User: The surface this 64-residue minibinder covers is a patch of strands, loops and helix ends on a NUDIX hydrolase from Pseudanabaena.

The target sequence: MNKIRCKAMCVCSYQESILVAWGEDPRNGATFYRPLGGSIEFGETSQSAIVREIKEEIGADITDVKLLGVLESLFEFEGKRCHEVVFIYDAELVDKNLYAEKTIIGRETDGSEIIATWQKLDYFAAKERLVPEGLFDLLTR

The starting binder: MYLYVRPRARLFAENKGRYIEFEFLVRKELVKSDEQLKRIALRVAKVQYPEVSGFSKMQVKIVN

A model of the two together, with the target as the first chain:
């Protein structure tokens, strides 16, 4: 049975840039960018989930955590229909060295690497591959 | 604790001597070998330069 999944993501804004992970659908080669984050686990709030996920993915602590909005995301990935409710946060990285370099390598729970890069928001102005749908509009209003 | 990594690669072995350099941070504990670091660097390069297959130089420094 298909399930609706609850996710939390954090954009980590800095000087009109956001931190986004590069991704590619292996079936069709489509590429996309998304904020760091992941599933909200049973018994945890979306805020607790994002604090945990950022620590797990890039080893970073965050502060000044703020909910920006909630998005609904309906898409297809690896041939499967996906339905997600995504809590979108902003926060500050405690370790300021993480702002100094374009790319930060992180790791998912399954051991796969995350290629996170600082991208200026206007990189996505032509609707270039920022997910979930509606995120660019949320960040630019 | 992070590693700052700065690879350098030549593009297409072209007669004009073009090359690229880029930088990334990676947690030190995620890098178990030089070979793993090279593989990570190739994945980073692929985002913009899929033709890169190796590096002529790779600077590595520890960052607190």
């Amino acid at each position: 049975m298909n399930k609706i999944r609850c996710k939390a993501m954090c954009v980590c804004s800095y000087q009109e840039s956001i931190l986004v992970a590069w991704g590619e659908d292996p079936r069709n080669g489509a590429t996309f960018y998304r904020p760091l984050g992941g599933s909200i686990e049973f018994g945890e709030t979306s805020q607790s989930a994002i604090v945990r996920e950022i620590k797990e993915e890039i080893g970073a602590d965050i502060t000044d955590v703020k909910l920006l909005g909630v998005l609904e995301s309906l898409f297809e990935f690896e041939g499967k229909r996906c339905h997600e409710v995504v809590f979108i946060y902003d926060a500050e990285l405690v370790d300021k060295n993480l702002y100094a370099e374009k790319t930060i390598i992180g790791r998912e729970t399954d051991g796969s690497e995350i290629i996170a890069t600082w991208q200026k928001l206007d990189y996505f102005a032509a609707k270039e591959r920022l997910v979930p749908e509606g995120l660019f509009d949320l960040l630019t209003r | 604790m992070y590693l700052y990594v700065r690879p350098r690669a030549r593009l297409f072995a072209e007669n004009k001597g073009r090359y690229i350099e880029f930088e990334f941070l990676v947690r030190k504990e995620l890098v178990k070998s030089d070979e793993q670091l090279k593989r990570i660097a190739l994945r980073v390069a692929k985002v913009q330069y899929p033709e890169v297959s190796g590096f002529s130089k790779m600077q590595v420094k520890i960052v607190n």

How does the binder sit there?

Reply: Its second strand pairs with the target's strand at Thr103 and Ile105, while its helix lies over the target's Trp22, Glu113 and Ile115. All structures and effects on binding here are computed, not measured. Each mutant is compared with the current lead, initially the starting binder. Substituted residues are always the binder's, and the partners they touch are the target's.

User: In the binder's helix, Lys46 forms a salt bridge with Glu24, and Val47 rests on Trp22 and Ile115. Indicate whether arginine in place of Lys46, with methionine in place of Val47, raises, lowers or preserves binding.

Reply: Preserves it, by prediction, so the starting binder stays. Met47 keeps valine's partners, while Arg46 has no stable contact, suggesting that the Glu24 bridge is dispensable.

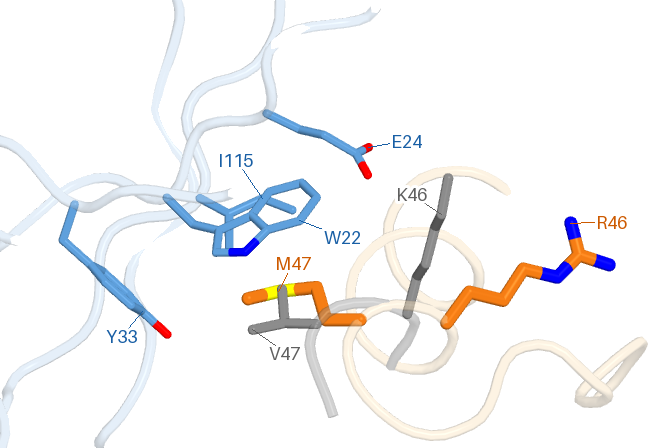
Arginine at 46 and methionine at 47 near the target's Trp22, Glu24 and Ile115, with old side chains gray, new ones orange and target residues blue. Dashes in these pictures mark polar contacts in a single prediction; a bond that most other predictions lack is treated as absent in the text.

User: Also in the helix, Arg39 pairs with Glu113, and Ile40 touches Ile105 and Glu113. True or false: methionine in place of Arg39 and valine in place of Ile40 would cost some binding.

Reply: True, predicted binding falls. Neutral methionine cannot form the salt bridge, and the shorter valine reaches only Ile105. Either loss around Glu113 could be responsible.

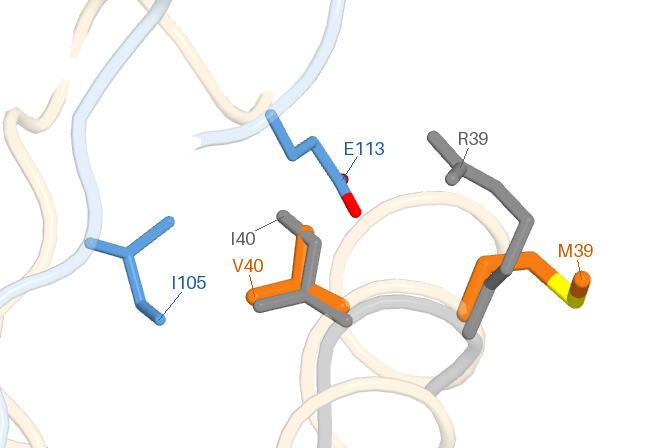
Methionine at 39 and valine at 40, with the target's Ile105 and Glu113.

User: Tyr2, in a loop, hydrogen-bonds to the backbone of Ile58 and Gly59 and touches Leu98. Phe24, on the second strand, lies against Thr103 and Ile105. What are leucine in place of Tyr2 and tryptophan in place of Phe24 likely to do?

Reply: Likely diminish binding sharply. The mutant cannot be placed reliably on the target. Leucine lacks tyrosine's hydroxyl and tryptophan may be too bulky, but their effects cannot be separated.

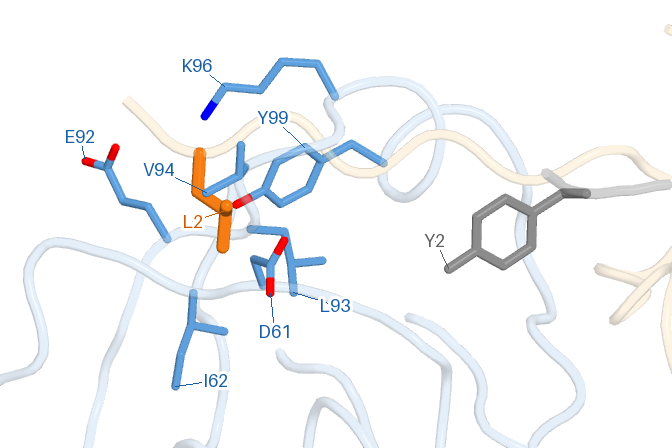
Leucine at 2, overlaid on the earlier pose, near the target's Asp61, Ile62, Val94 and Tyr99.

User: On that strand, Glu23 sits near the like-charged Glu101. Leu25 touches Leu98 and Glu101 and makes backbone hydrogen bonds with Thr103 and Ile105. Do methionine in place of Glu23 and proline in place of Leu25 raise, lower or preserve binding?

Reply: They lower it in the model. Pro25 keeps only the Glu101 contact, and the binder's Tyr2 loses its partners. Proline has no backbone NH to donate, so broken strand pairing probably outweighs any relief from removing the charge.

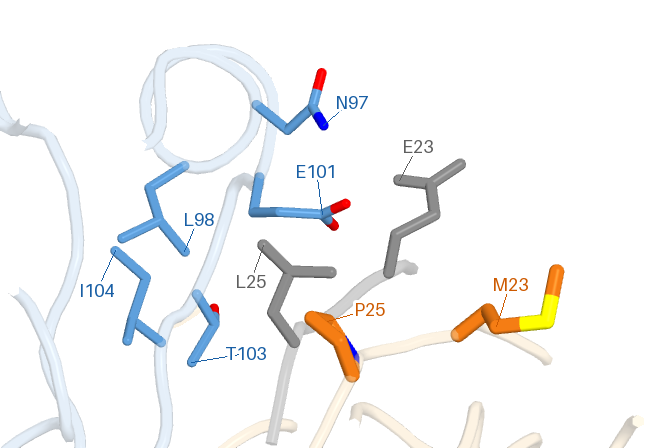
Methionine at 23 and proline at 25, with the target's Leu98, Glu101, Thr103 and Ile104.

User: Arg27, further along, hydrogen-bonds to the backbone of Glu56 and touches Ile58 and Gly59. The terminal Asn64 bonds to Asn97 through its backbone. True or false: phenylalanine in place of Arg27 and leucine in place of Asn64 would weaken binding.

Reply: True, the prediction is weaker, with no dependable pose. Arginine suits the exposed carbonyls at the end of a target helix, which phenylalanine cannot hydrogen-bond to, though Leu64 may contribute.

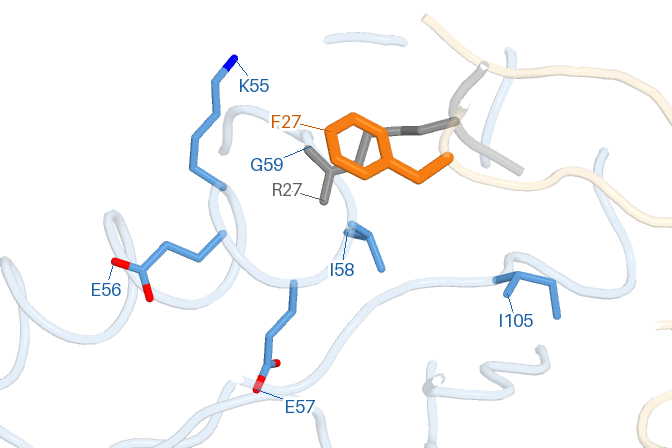
Phenylalanine at 27 beside the target's Glu56, Glu57, Ile58 and Gly59.

User: Tyr2 still contacts Ile58, Gly59 and Leu98, while Val5, on the first strand, has no regular partner. What are lysine in place of Tyr2 and phenylalanine in place of Val5 likely to do?

Reply: Likely enhance binding greatly, and this mutant becomes the current lead. Neither new side chain holds on to the target, but other binder residues adjust. Tyr4 now bonds to the Ile58 backbone, Arg6 pairs with Glu101, Gln48 bonds to Thr103, and Glu23 no longer crowds Glu101. The gain seems to come from this reseating.

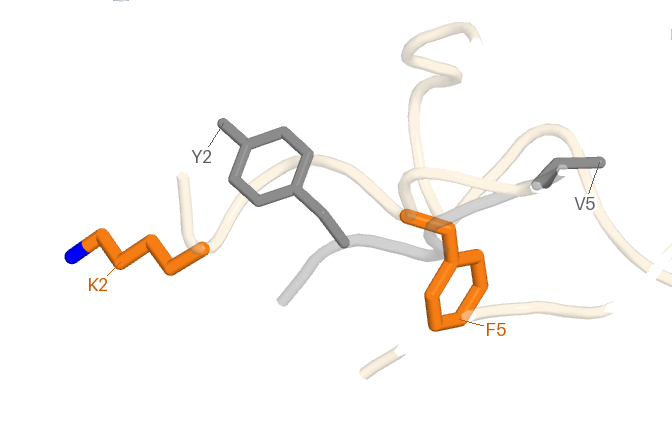
Lysine at 2 and phenylalanine at 5 in an overlay of the two binders, with no target residue close enough to draw.

User: Phe24 lies on Thr103 and Ile105, and in the helix Arg43 pairs with Glu113 and touches Ile115. Indicate whether lysine in place of Phe24, with histidine in place of Arg43, raises, lowers or preserves binding.

Reply: Lowers it steeply in the prediction, leaving the pose uncertain. Lysine puts a charge on a largely nonpolar patch, and histidine, shorter and mostly neutral, is a poor partner for Glu113. Either could explain it.

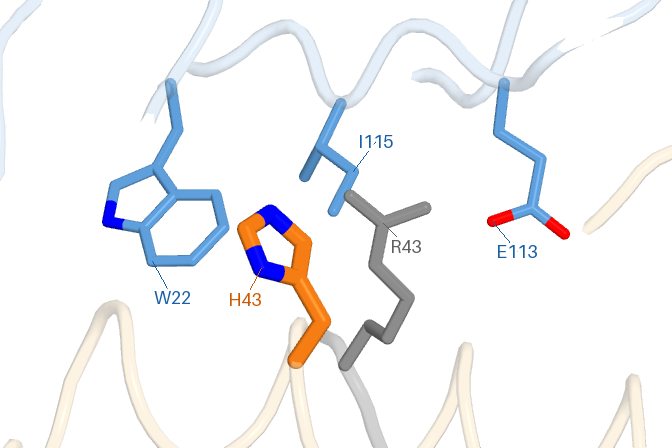
Histidine at 43, overlaid on the earlier pose, with the target's Trp22, Glu113 and Ile115.

User: Arg6 pairs with Glu101, and Ile40 touches Ile105 and Glu113. True or false: lysine in place of Arg6 and glycine in place of Ile40 would cost binding.

Reply: True, a large loss is predicted. Lys6 keeps the salt bridge, whereas Gly40 hardly reaches either partner. Glycine is the likelier cause, since it removes packing and tends to destabilize helices.

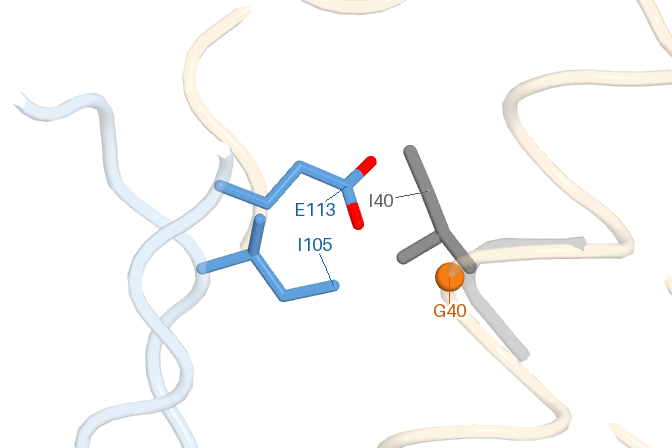
Glycine at 40 facing the target's Ile105 and Glu113.

User: Tyr4 bonds to the Ile58 backbone and touches Ile104, while Arg43 contacts Glu113 and Ile115. What are isoleucine in place of Tyr4 and lysine in place of Arg43 likely to do?

Reply: Likely diminish binding severely. Lys43 keeps both partners and adds Trp22, but Ile4 loses touch with the target. The binder's Arg6 also parts from Glu101, and its Leu25 loses the backbone bond to Thr103. This suggests that tyrosine anchors that side of the interface.

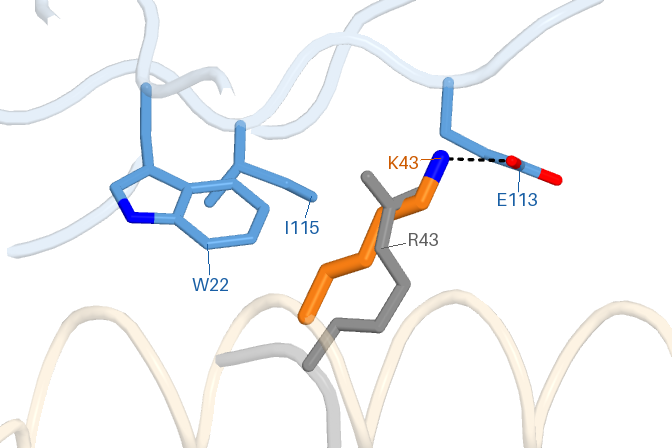
Lysine at 43 among the target's Trp22, Glu113 and Ile115.

User: Leu3, in a loop, rests on Gly59, and Phe5 has no lasting contact. Do isoleucine in place of Leu3 and tyrosine in place of Phe5 raise, lower or preserve binding?

Reply: They raise predicted binding, and both carry forward in the current lead. Ile3 still rests on Gly59 and Tyr5 has no partner, so the contacts do not explain the gain.

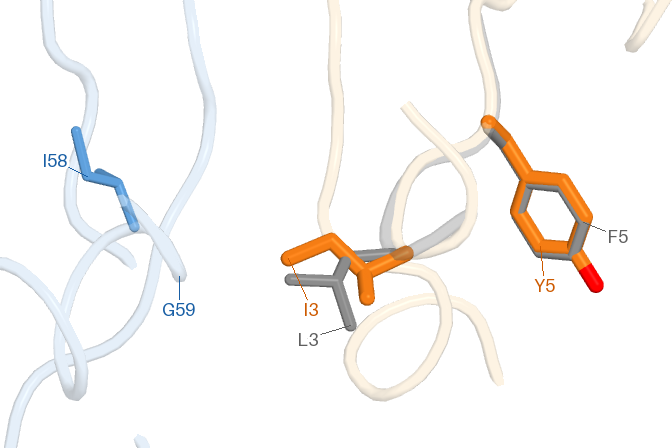
Isoleucine at 3 and tyrosine at 5, with the target's Ile58 and Gly59.

User: Ile3 touches Gly59, and Glu29, in another loop, both leans on Arg107 and forms a salt bridge with it. True or false: aspartate in place of Ile3 and aspartate in place of Glu29 would cost binding.

Reply: True, modelled binding drops. Asp3 leaves Gly59, and the binder's Tyr4 slips off Leu98. Asp29 retains the bridge without the packing. Both shorter side chains cover less surface, which may account for the decline.

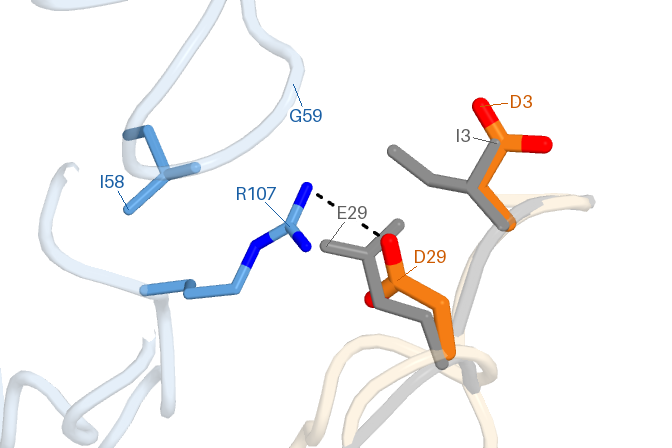
Aspartates at 3 and 29, with the target's Ile58, Gly59 and Arg107.

User: In the helix, Lys46 now touches Trp22 as well as pairing with Glu24, and Gln48 touches Lys102 and bonds to Thr103. What are valine in place of Lys46 and alanine in place of Gln48 likely to do?

Reply: Likely very little, so the current lead stands. All those contacts vanish, while the binder's Leu30 gains one with Glu113. These polar interactions may be worth little more than contact with water.

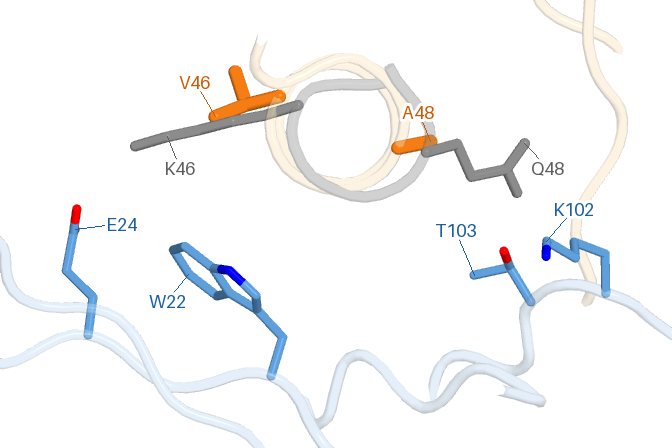
Valine at 46 and alanine at 48, with the target's Trp22, Glu24, Lys102 and Thr103.

User: Ile40 covers Ile105 and Glu113, and its helix neighbor Val44 covers Thr103 and Ile105. Indicate whether arginine in place of Ile40, with histidine in place of Val44, raises, lowers or preserves binding.

Reply: Lowers it greatly by prediction, and no trustworthy pose emerges. Larger, polar side chains probably fit badly over the hydrophobic Ile105, even with Glu113 nearby to attract arginine.

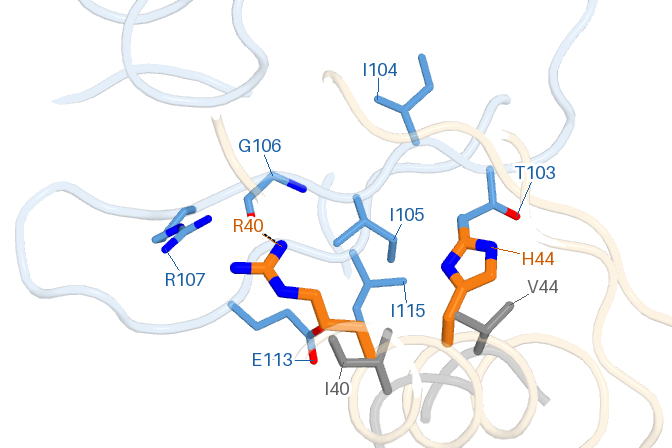
Arginine at 40 and histidine at 44, with the target's Thr103, Ile105, Glu113 and Ile115.

User: Leu25 now touches Glu101 and Ile104 while pairing with Thr103 and Ile105, and Val44 sits on that same pair. True or false: tyrosine in place of Leu25 and tyrosine in place of Val44 would weaken binding.

Reply: True, computed binding falls far, again without a reliable placement. The rings may be too large to let the binder close onto the target's strand.

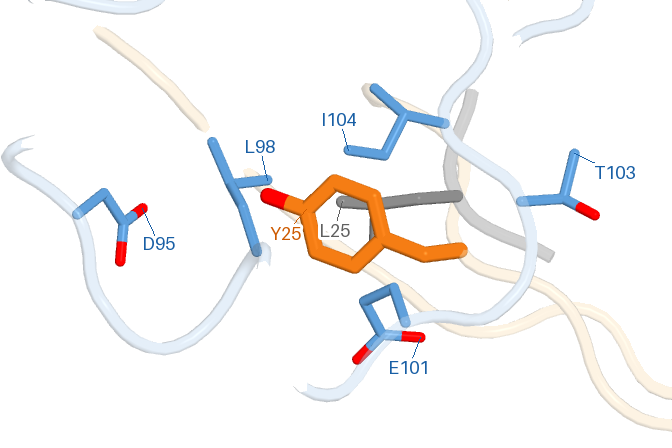
Tyrosine at 25 near the target's Leu98, Glu101, Thr103 and Ile104.

User: With Leu25 on that strand and Glu29 against Arg107, what is tyrosine in place of Leu25 likely to do alongside aspartate in place of Glu29?

Reply: Likely diminish binding sharply. Tyr25 touches only Glu101, losing Ile104 and the backbone pairing, while Asp29 keeps its bridge. The earlier mutant carrying Asp29 suffers less, which points toward the tyrosine.

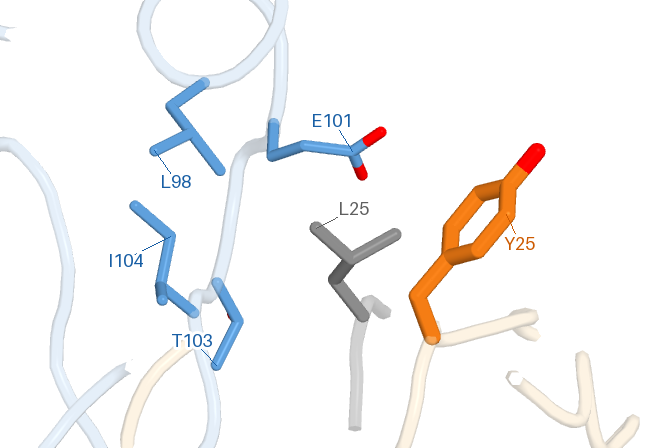
Tyrosine at 25 with the target's Leu98, Glu101, Thr103 and Ile104.

User: Leu25 has those same partners, and Lys46 contacts Trp22 and Glu24. Do phenylalanine in place of Leu25 and arginine in place of Lys46 raise, lower or preserve binding?

Reply: They lower predicted binding substantially. Arg46 leaves Trp22 but keeps the bridge. Phe25 loses Ile104 and the strand pairing just as tyrosine does, so ring bulk, more than the hydroxyl, looks like the problem.

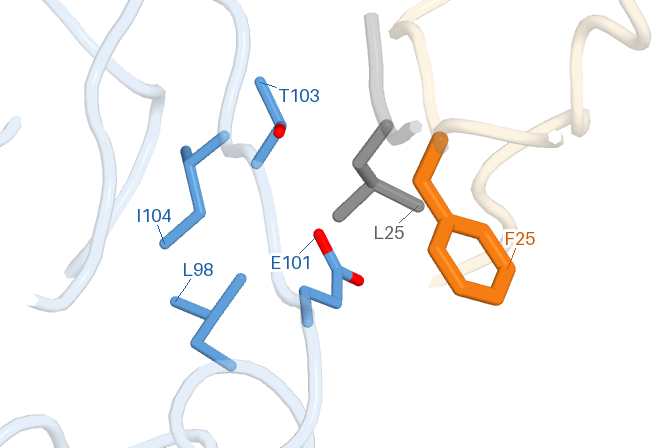
Phenylalanine at 25 with the target's Leu98, Glu101, Thr103 and Ile104.

User: Arg27 now bonds to the backbones of Glu56, Glu57 and Ile105, touches Ile58 and lies near the like-charged Arg107. Lys46 pairs with Glu24. True or false: aspartate in place of Arg27 and glutamate in place of Lys46 would cost binding.

Reply: True, the predicted loss is large and the pose is unresolved. Both charge reversals face acidic residues, and aspartate cannot donate arginine's hydrogen bonds. Position 46 tolerates losing its charge, but perhaps not reversing it, so either could matter.

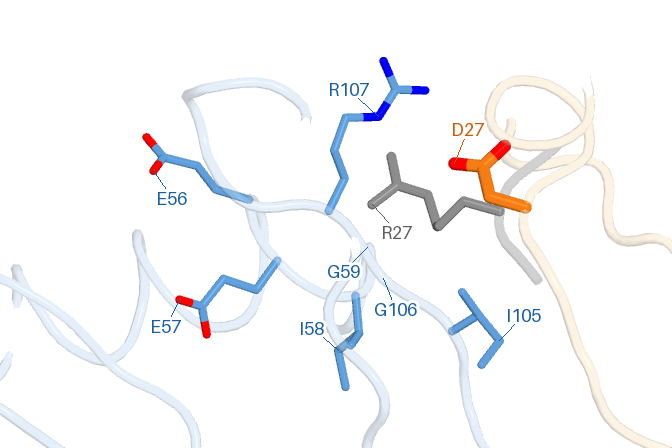
Aspartate at 27 with the target's Glu56, Glu57, Ile105 and Arg107.

User: Val26, on the second strand, rests on Ile105, and Glu29 pairs with Arg107. What are threonine in place of Val26 and methionine in place of Glu29 likely to do?

Reply: Likely diminish binding greatly. Thr26 still touches Ile105 but brings a hydroxyl to a nonpolar contact, and Met29 lets go of Arg107. New hydrogen bonds from the binder's Tyr4 and Leu30 apparently cannot compensate.

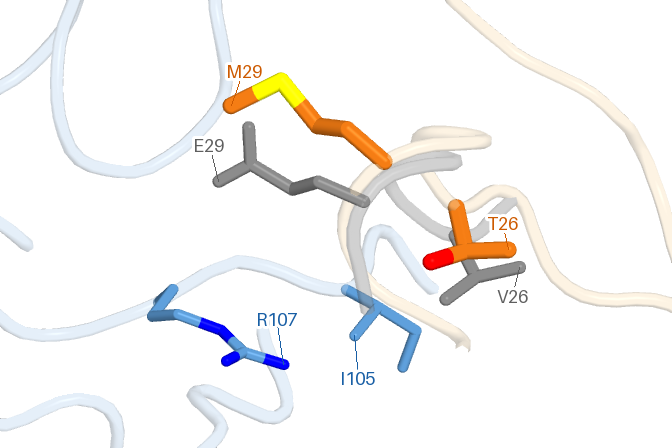
Threonine at 26 and methionine at 29, with the target's Ile105 and Arg107.

User: Pro7, on the first strand, has no steady partner, and Arg43 contacts Glu113 and Ile115. Indicate whether alanine in place of Pro7, with lysine in place of Arg43, raises, lowers or preserves binding.

Reply: Raises it in the prediction, making this the current lead. Lys43 again adds Trp22 while keeping arginine's partners. Ala7 stays off the target but may steady its own strand, so credit is uncertain. The result also suggests that losing Tyr4 explains the earlier Lys43 mutant's decline.

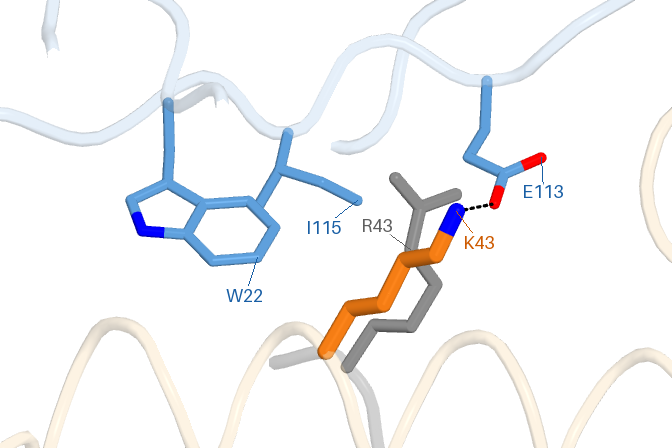
Lysine at 43 with the target's Trp22, Glu113 and Ile115.

User: Which design is best overall?

Reply: That last mutant, which carries Lys2, Ile3, Tyr5, Ala7 and Lys43. Its modelled interface is confident, and its predicted binding is far better than the starting binder's.

Its sequence: MKIYYRARARLFAENKGRYIEFEFLVRKELVKSDEQLKRIALKVAKVQYPEVSGFSKMQVKIVN

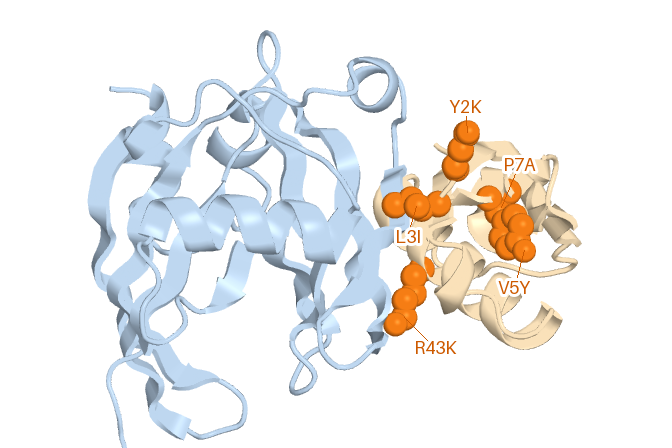
The final complex, with the target pale blue, the binder pale orange and side chains that differ from the start as orange spheres.

User: What does this target want from a binder?

Reply: The predictions favor a strand paired with the target's Thr103 and Ile105, with leucine at binder position 25. Around the target's Ile105, they favor the binder's nonpolar Phe24, Val26, Ile40 and Val44. The binder's Tyr4 and Arg27 supply hydrogen bonds to the target backbone from Glu56 to Ile58. Complementary charges border this core: the binder's Arg6, Glu29 and Lys43 meet the target's Glu101, Arg107 and Glu113, respectively. Binder positions 46 to 48 look more forgiving.

Since substitutions come in pairs, individual preferences remain inferences. The predictions argue against proline or aromatic rings at 25, shrinking Ile40, removing Tyr4 or Arg27, and placing polar or oversized side chains over the target's Ile105.